Scientist: The target is a DUF952 domain-containing protein from Roseobacteraceae: MPHRDLQAATCQRVNRRGCAHGLDRAPVPGHQAHMIILKIFRASEWEALQNAGETAGAPIDIADGYVHFSTAQQAGETAVKHFAGASDLYLLAVDAEKLGADLKWEVSRGDQRFPHLYRKLRLGDVLWAVPLPLVDGVHQFPAGLDEACA

The starting design is an 83-residue minibinder: QSLSLYEEAYLVMMEMNEGIDGVGSMTEEEIKEAAREVAEELKEKQKNSPWAAFLATPEGRKEYIRFFYENFKQEKRKRRKAQ

Structure prediction before any mutation:
């Protein structure tokens, strides 16, 4: 199933340029402070970020007008639903606290809040990037990630 | 001259710890502990893991060490709060 819903895709793209975007979209308490959030990129998308220093994201991010992220708890489902069988993936980590007001936690699929970045992701935002290998049809997440991102 | 895995890890972790406030930083002793642990982990994962090819390069090892540092720092923070 697609990663997004109609409400998030439609409203958020229009607001990133000139509205009181950062102030009226503050993160929900209890979910954001000191939290690592994750982006799954294809190798070409990671390479493009490295070469350019910044990116508007994958095609879905560009279409929606913000960069989609996941929590550690959400990333496994994202891999299954949207990256099944893909062997060219990288897992990128970003410190949600350091993104400031451009990061908003918005309701999306399954009534869960997902982190959305309303600016380009910069290479300097990335804490680390490692392969997300496919082994026997299952993407392998690095050990301890759930505890670090909690 | 090539560095040992421990020396490589120590240098990367010292760089990452630089510029962090005292509350969020690790002590030198904690960094040495983390560097020893990731060096042992790298020996194994370079041979027997889906990350082996990635870890064969200095660039890949650096990224893995950064991942380990962030994880180790968070574990130390949780232990301090739990006491």
């Amino acid at each position: 199933m697609p990663h997004r819903d109609l409400q998030a895709a439609t409203c958020q793209r229009v607001n990133r340029r000139g509205c009181a975007h950062g102030l009226d979209r503050a993160p929900v308490p209890g979910h954001q402070a000191h939290m690592i959030i994750l982006k799954i990129f294809r190798a070409s998308e990671w390479e493009a970020l490295q070469n350019a220093g910044e990116t508007a994201g994958a095609p879905i991010d560009i279409a929606d007008g913000y960069v989609h992220f996941s929590t550690a708890q959400q990333a496994g489902e994202t891999a299954v639903k949207h990256f099944a069988g893909a062997s060219d993936l990288y897992l990128l980590a970003v410190d949600a606290e350091k993104l400031g007001a451009d990061l908003k936690w918005e309701v999306s699929r399954g009534d869960q809040r997902f982190p959305h970045l309303y600016r380009k992701l910069r290479l300097g935002d990335v804490l680390w990037a490692v392969p997300l290998p496919l082994v026997d049809g299952v993407h392998q997440f690095p050990a301890g990630l759930d505890e670090a991102c909690a | 001259q090539s560095l040992s895995l421990y020396e490589e890890a120590y240098l990367v972790m010292m760089e990452m710890n630089e510029g962090i406030d005292g509350v969020g930083s690790m002590t030198e002793e904690e960094i040495k502990e983390a560097a020893r642990e990731v060096a042992e982990e790298l020996k194994e994962k370079q041979k027997n893991s889906p990350w082996a090819a990635f870890l064969a390069t200095p660039e890949g090892r650096k990224e893995y060490i950064r991942f380990f540092y962030e994880n180790f720092k968070q574990e130390k923070r949780k232990r301090r709060k739990a006491q």

How does it sit?

Colleague: Every structure and outcome here is computed, with no experimental check. The binder lies against a target strand and the loops beyond it. In binder helix 3, W51 hydrogen-bonds to the backbone of target P131 and nestles among P131, P133, Q140, F141 and P142, while binder F54 covers target V130 and P131. In helix 4, E63 and R66 hydrogen-bond to the target backbone at A129 and L127, respectively, and F67 and E70 lean on target W128. This is our first template, the design that variants are built on and compared with.

Scientist: True or false: with E63Y, the binder no longer binds as well as the template.

Colleague: True, it is predicted to bind far less well. Glutamate bonds to the backbone of target A129, where a bulky ring may not fit, but the variant cannot be placed reliably.

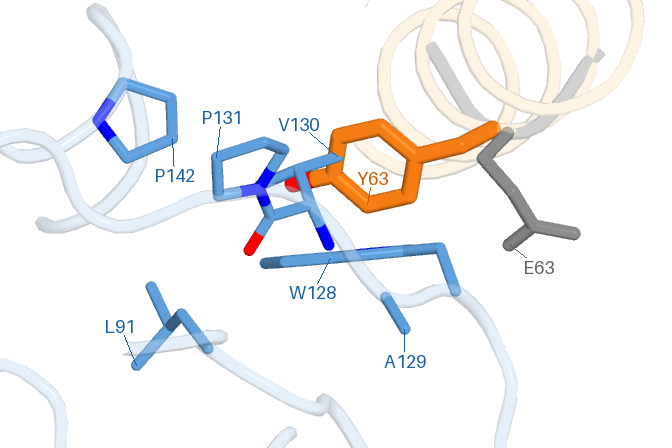
E63Y overlaid on the template pose near target W128, A129 and V130, with the old side chain gray, the new orange and target residues blue. Dashes in these pictures mark polar contacts in a single prediction; some don't hold up in repeat predictions, and the text doesn't count them.

Scientist: Could F54V cost the binder some of its grip?

Colleague: Yes, the predicted grip loosens sharply, and no dependable pose emerges. Valine is probably too short to replace the ring against target V130 and P131.

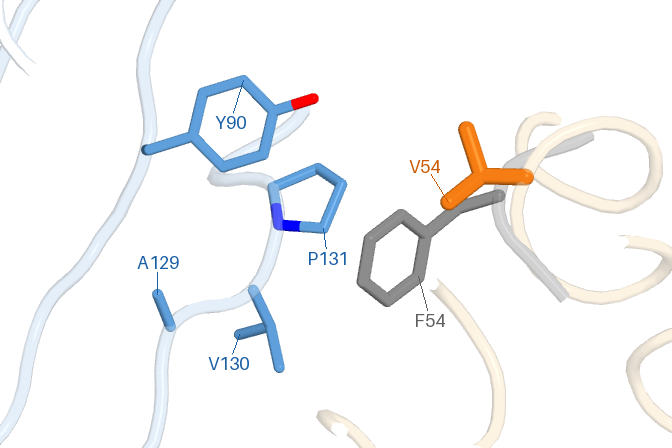
F54V overlaid on the template pose beside target V130 and P131.

Scientist: Rate E63L/Q74F as positive, negative or null for affinity.

Colleague: Strongly negative, by prediction. Leucine's side chain cannot hydrogen-bond to target A129, while binder Q74 only grazes target A148. That casts suspicion on E63L, but the pose is uncertain and neither substitution is isolated.

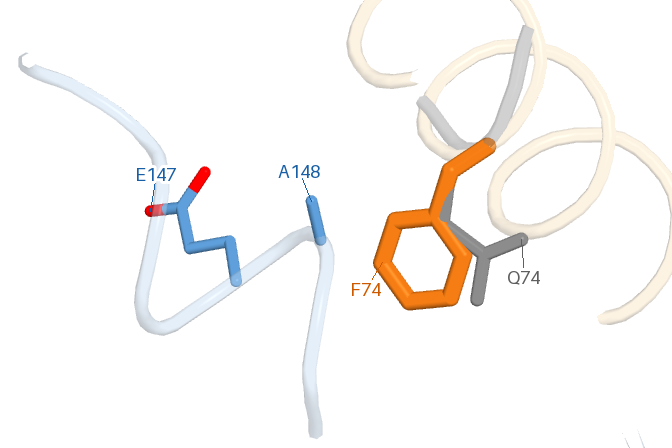
Q74F overlaid on the template pose near target E147 and A148.

Scientist: What would you expect E63Q to do to binding?

Colleague: Strengthen it greatly, the prediction says, so this becomes the template. Both side chains hydrogen-bond to the backbone of target A129, so the contacts alone don't explain the gain. Plausibly, a neutral amide keeps the reach without the cost of burying a charge, and it can donate hydrogen bonds as well as accept them.

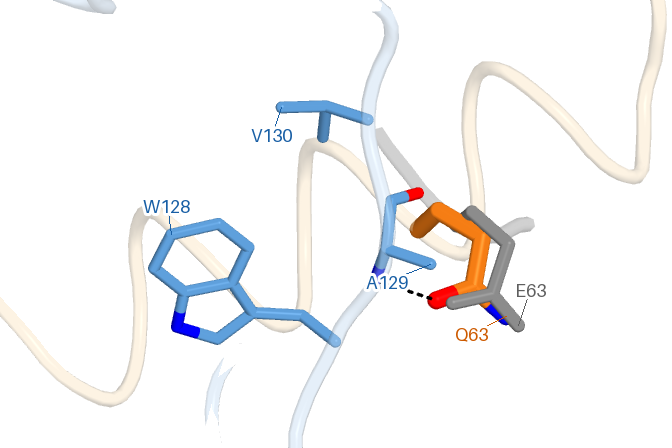
E63Q beside target W128, A129 and V130.

Scientist: I'm thinking about F54L/R77K. Worth it?

Colleague: Probably not; binding is predicted to fall steeply. In the template, F54 touches target Y90, V130 and P131, and R77 rests against target H34. The substitutions preserve hydrophobicity and charge, yet the placement becomes unreliable, suggesting that shape matters.

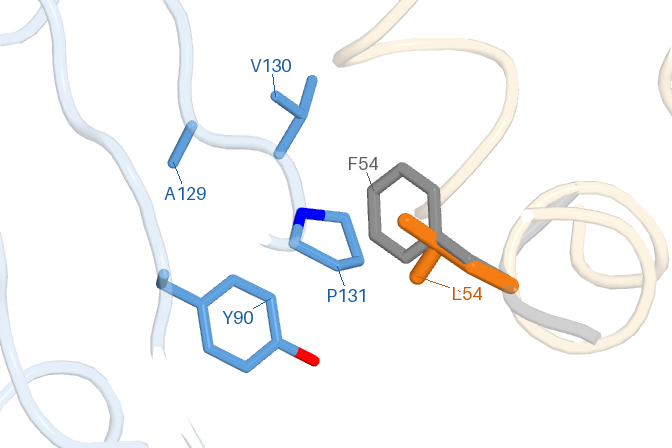
F54L overlaid on the template pose near target Y90, V130 and P131.

Scientist: Label F67Y/E70K as gain, loss or neutral.

Colleague: A large predicted loss. Y67 keeps the contacts with target W128 and P142 and adds a hydrogen bond to the A143 backbone, while binder R77 gains one to target H34. However, K70 only brushes target L127 and W128, where glutamate sits snugly. Extra hydrogen bonds need not improve an interface.

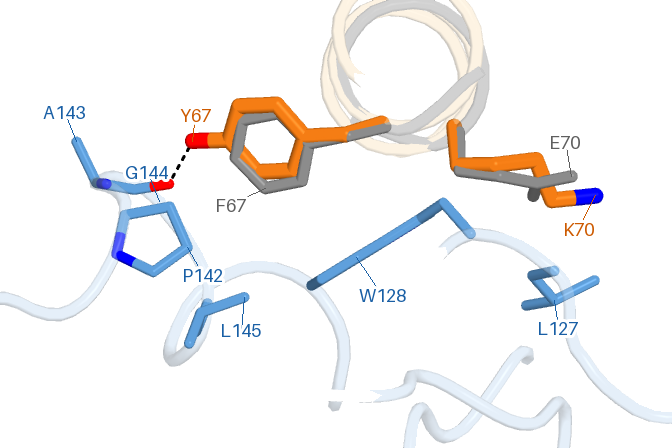
F67Y/E70K with target L127, W128, P142 and A143.

Scientist: True or false: F54Y/F67Y binds less well than the template.

Colleague: True, far less well in the prediction, with no trustworthy pose. Both phenylalanines meet largely nonpolar target surfaces, around V130 and W128 respectively, where added hydroxyls may be costly to bury.

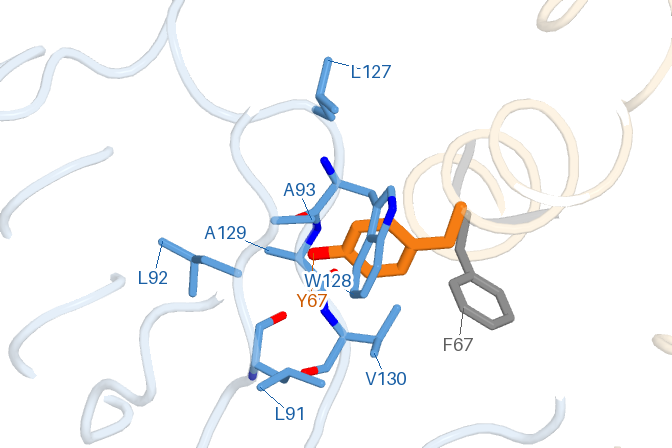
F67Y overlaid on the template pose near target L127, W128 and V130.

Scientist: Could W51E/R66A loosen the grip?

Colleague: Yes, the modelled grip is much weaker, and the binder's position is unresolved. The pair removes the indole lodged between target P131 and P142, along with the side-chain groups that bond to the target backbone at P131 and L127. Either loss could be responsible.

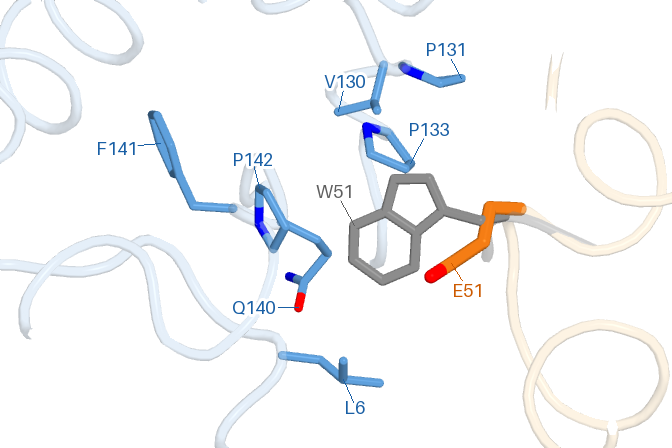
W51E overlaid on the template pose among target P131, P133, F141 and P142.

Scientist: How does F54Y/Q74L rate for affinity?

Colleague: Strongly negative, as computed. Y54 retains the ring's contacts and adds a hydrogen bond to the backbone of target A129. L74 trades glutamine's bond to the target H34 backbone for contact with I36 and A148. That trade or a buried hydroxyl might hurt; the contacts don't settle it.

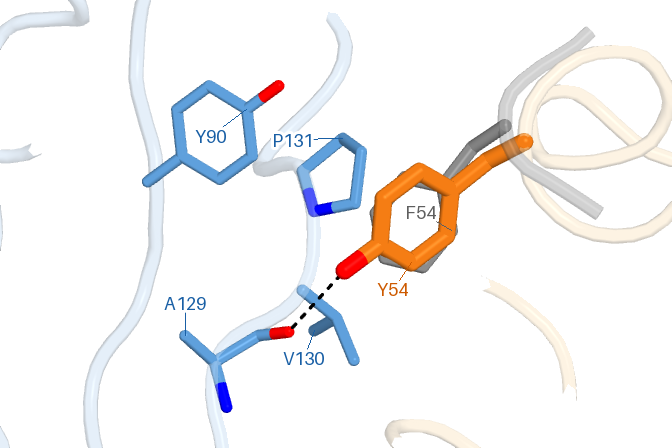
F54Y beside target Y90, A129, V130 and P131.

Scientist: What should E70I/K78M do to binding, if anything?

Colleague: It is expected to strengthen it, and both substitutions join E63Q in the template. I70 keeps the contacts with target L127 and W128 and also reaches I36. M78 settles against target A150, whereas lysine only skims E147. Nonpolar side chains seem to suit these patches, though neither earns the credit alone.

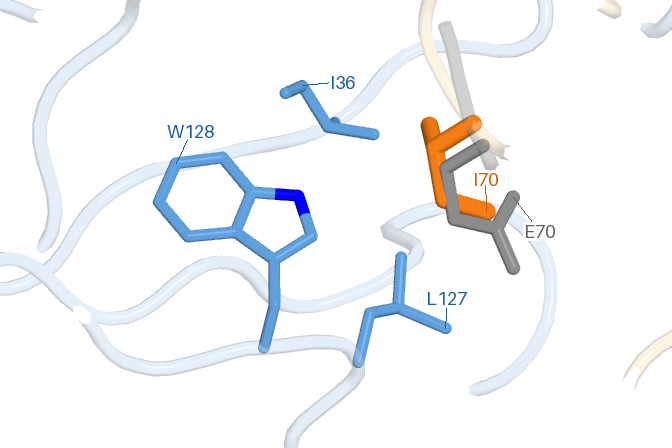
E70I with target I36, L127 and W128.

Scientist: Is P50K/E75L worth a round?

Colleague: Probably not; predicted binding drops heavily, leaving no clear pose. E75L removes a like charge near target E147, which ought to help. But P50K replaces a rigid loop residue lying against target P133 and V135, which may outweigh any relief.

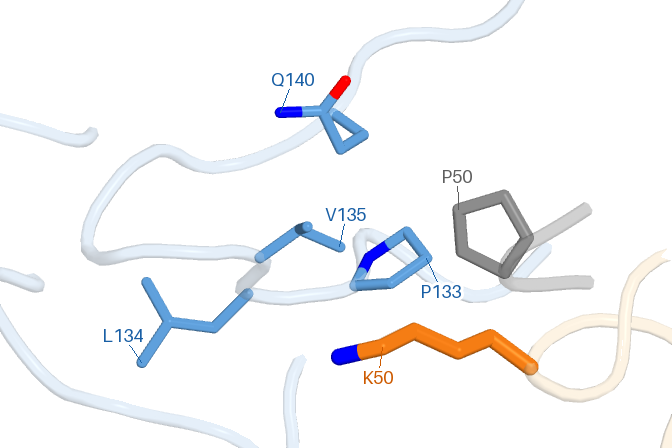
P50K overlaid on the template pose near target P133 and V135.

Scientist: Is W51V a gain, a loss or neutral?

Colleague: A large computed loss, with no reliable placement. Valine can neither span the target surface between P131 and P142 nor supply the indole's hydrogen bond to the P131 backbone. This lone substitution points to W51 as an anchor.

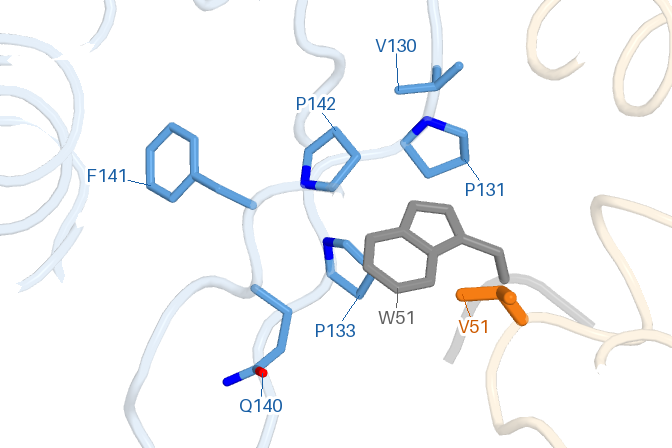
W51V overlaid on the template pose among target P131, Q140 and P142.

Scientist: True or false: W51Y/F67N falls short of the template.

Colleague: True, by a wide predicted margin, and its pose is doubtful. Tyrosine is aromatic but smaller than tryptophan, with its donor placed differently. Asparagine, meanwhile, replaces a ring touching target W128, P142 and L145, so both sites may suffer.

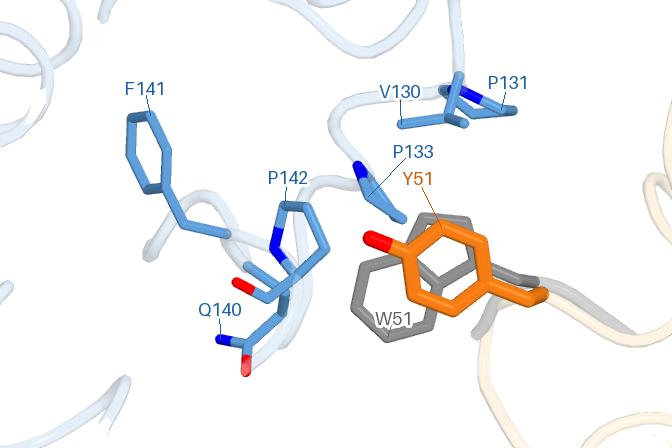
W51Y overlaid on the template pose near target P131, P133 and F141.

Scientist: Could F54I/E75Y cost some grip?

Colleague: Yes, a great deal in the prediction, with no settled placement. The like charge near target E147 goes, but branched isoleucine may be a poor stand-in for a flat ring over target V130 and P131.

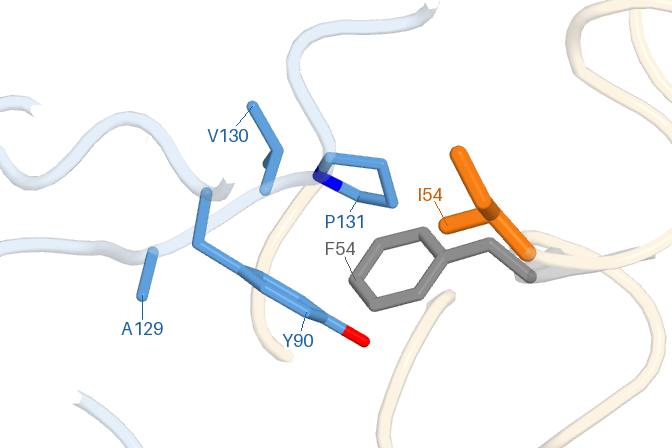
F54I overlaid on the template pose beside target Y90, V130 and P131.

Scientist: Rate F67N/Q74L for affinity.

Colleague: Very negative, as modelled, and the pose shifts. N67 still touches target W128 but loses P142 and L145. L74 makes no lasting contact, where glutamine brushes target H34 and E147. A polar residue on the hydrophobic patch seems the likelier cause.

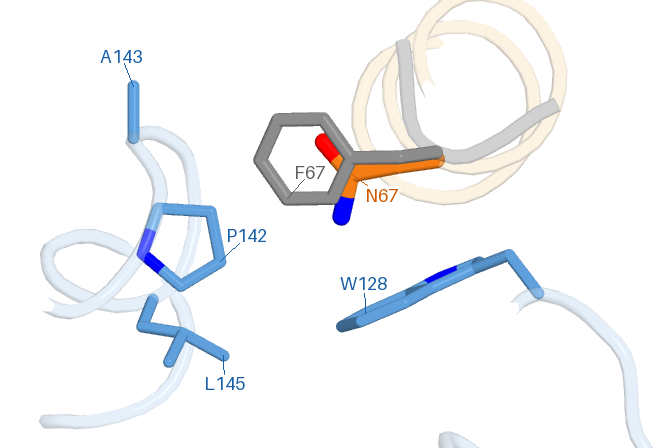
F67N with target W128, P142 and L145.

Scientist: What do you expect from F54Y/I70L?

Colleague: Much weaker predicted binding, with an uncertain pose. A hydroxyl is added to the ring that covers target V130 and P131, and the side chain facing target I36, L127 and W128 branches differently. Either could spoil the fit.

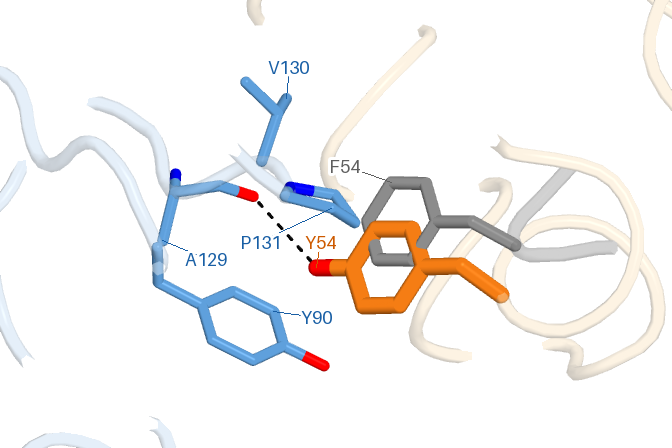
F54Y near target Y90, V130 and P131.

Scientist: How about F54L/E75N? Worth it?

Colleague: Probably not; binding is computed to fall sharply, and no convincing pose appears. Neutralizing the charge near target E147 is not enough here. F54L has now fared badly with different partners, suggesting that target V130 and P131 prefer the ring.

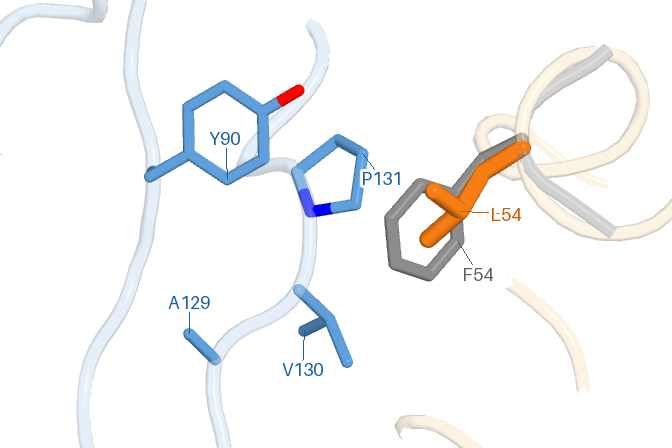
F54L overlaid on the template pose by target A129, V130 and P131.

Scientist: Label I70L/K73L as gain, loss or neutral.

Colleague: A predicted loss. L70 keeps target L127 but lets go of I36 and W128, and binder R77 loses target H34. Binder position 73 has no stable contact before or after, so isoleucine's shape probably makes the difference.

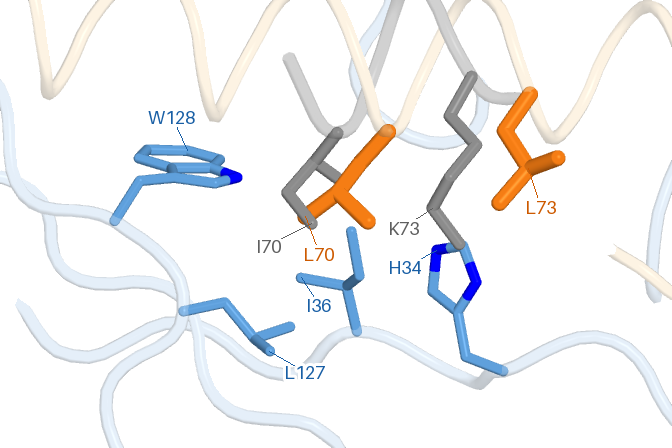
I70L/K73L with target H34, I36, L127 and W128.

Scientist: True or false: with Y64M/F67V, the binder no longer matches the template.

Colleague: False; it is predicted to bind better, and both substitutions are kept. M64 rests against target V130, which tyrosine only grazes. V67 holds target W128 and P142 but gives up L145. The pose shifts, with binder R66 gaining contact with target W128 and binder R77 losing target H34. The smaller nonpolar pair may let the helix seat more comfortably.

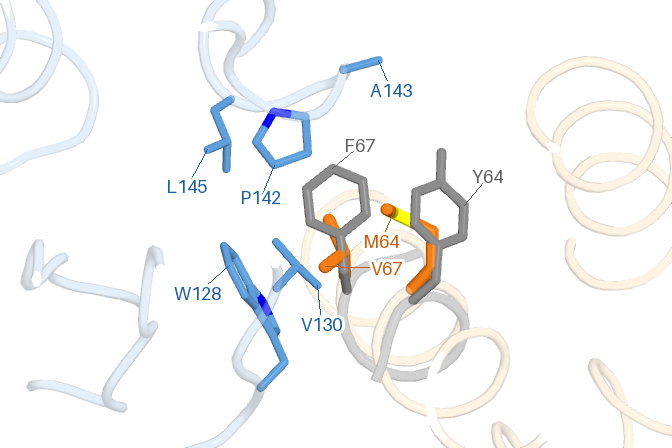
Y64M/F67V with target W128, V130, P142 and L145.

Scientist: Which design is best overall?

Colleague: The one carrying E63Q/Y64M/F67V/I70 from E70I, plus K78M, which has a confidently modelled interface and is predicted to bind far better than the start: QSLSLYEEAYLVMMEMNEGIDGVGSMTEEEIKEAAREVAEELKEKQKNSPWAAFLATPEGRKQMIRVFYINFKQEKRMRRKAQ

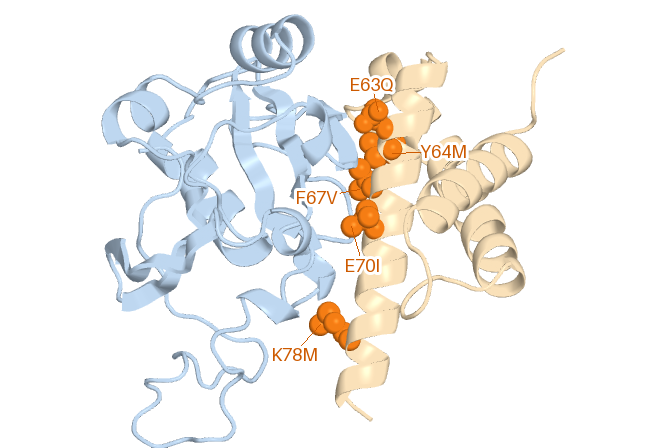
The final complex, with the target pale blue, the binder pale orange and side chains that differ from the start as orange spheres.

Scientist: So what does this target want from a binder?

Colleague: The predictions favor hydrogen bonds to its strand backbone, surrounded by well-fitted nonpolar side chains. Binder W51, Q63 and R66 supply those bonds, to target P131, A129 and L127 respectively, and neutral glutamine at 63 is the clearest single gain.

Around them, the predictions favor proline at binder position 50, phenylalanine at 54, isoleucine at 70 together with methionine at 78, and methionine at 64 paired with valine at 67. In the final pose, binder N71 also bonds to the backbone of target A143, and binder R77 forms a salt bridge with target E97.

They disfavor replacing binder W51 or F54, even with close relatives. Variants with tyrosine or leucine at 63, asparagine or tyrosine at 67, lysine or leucine at 70, or a hydrophobic residue at 74 also fare poorly, though most of that evidence comes from paired substitutions.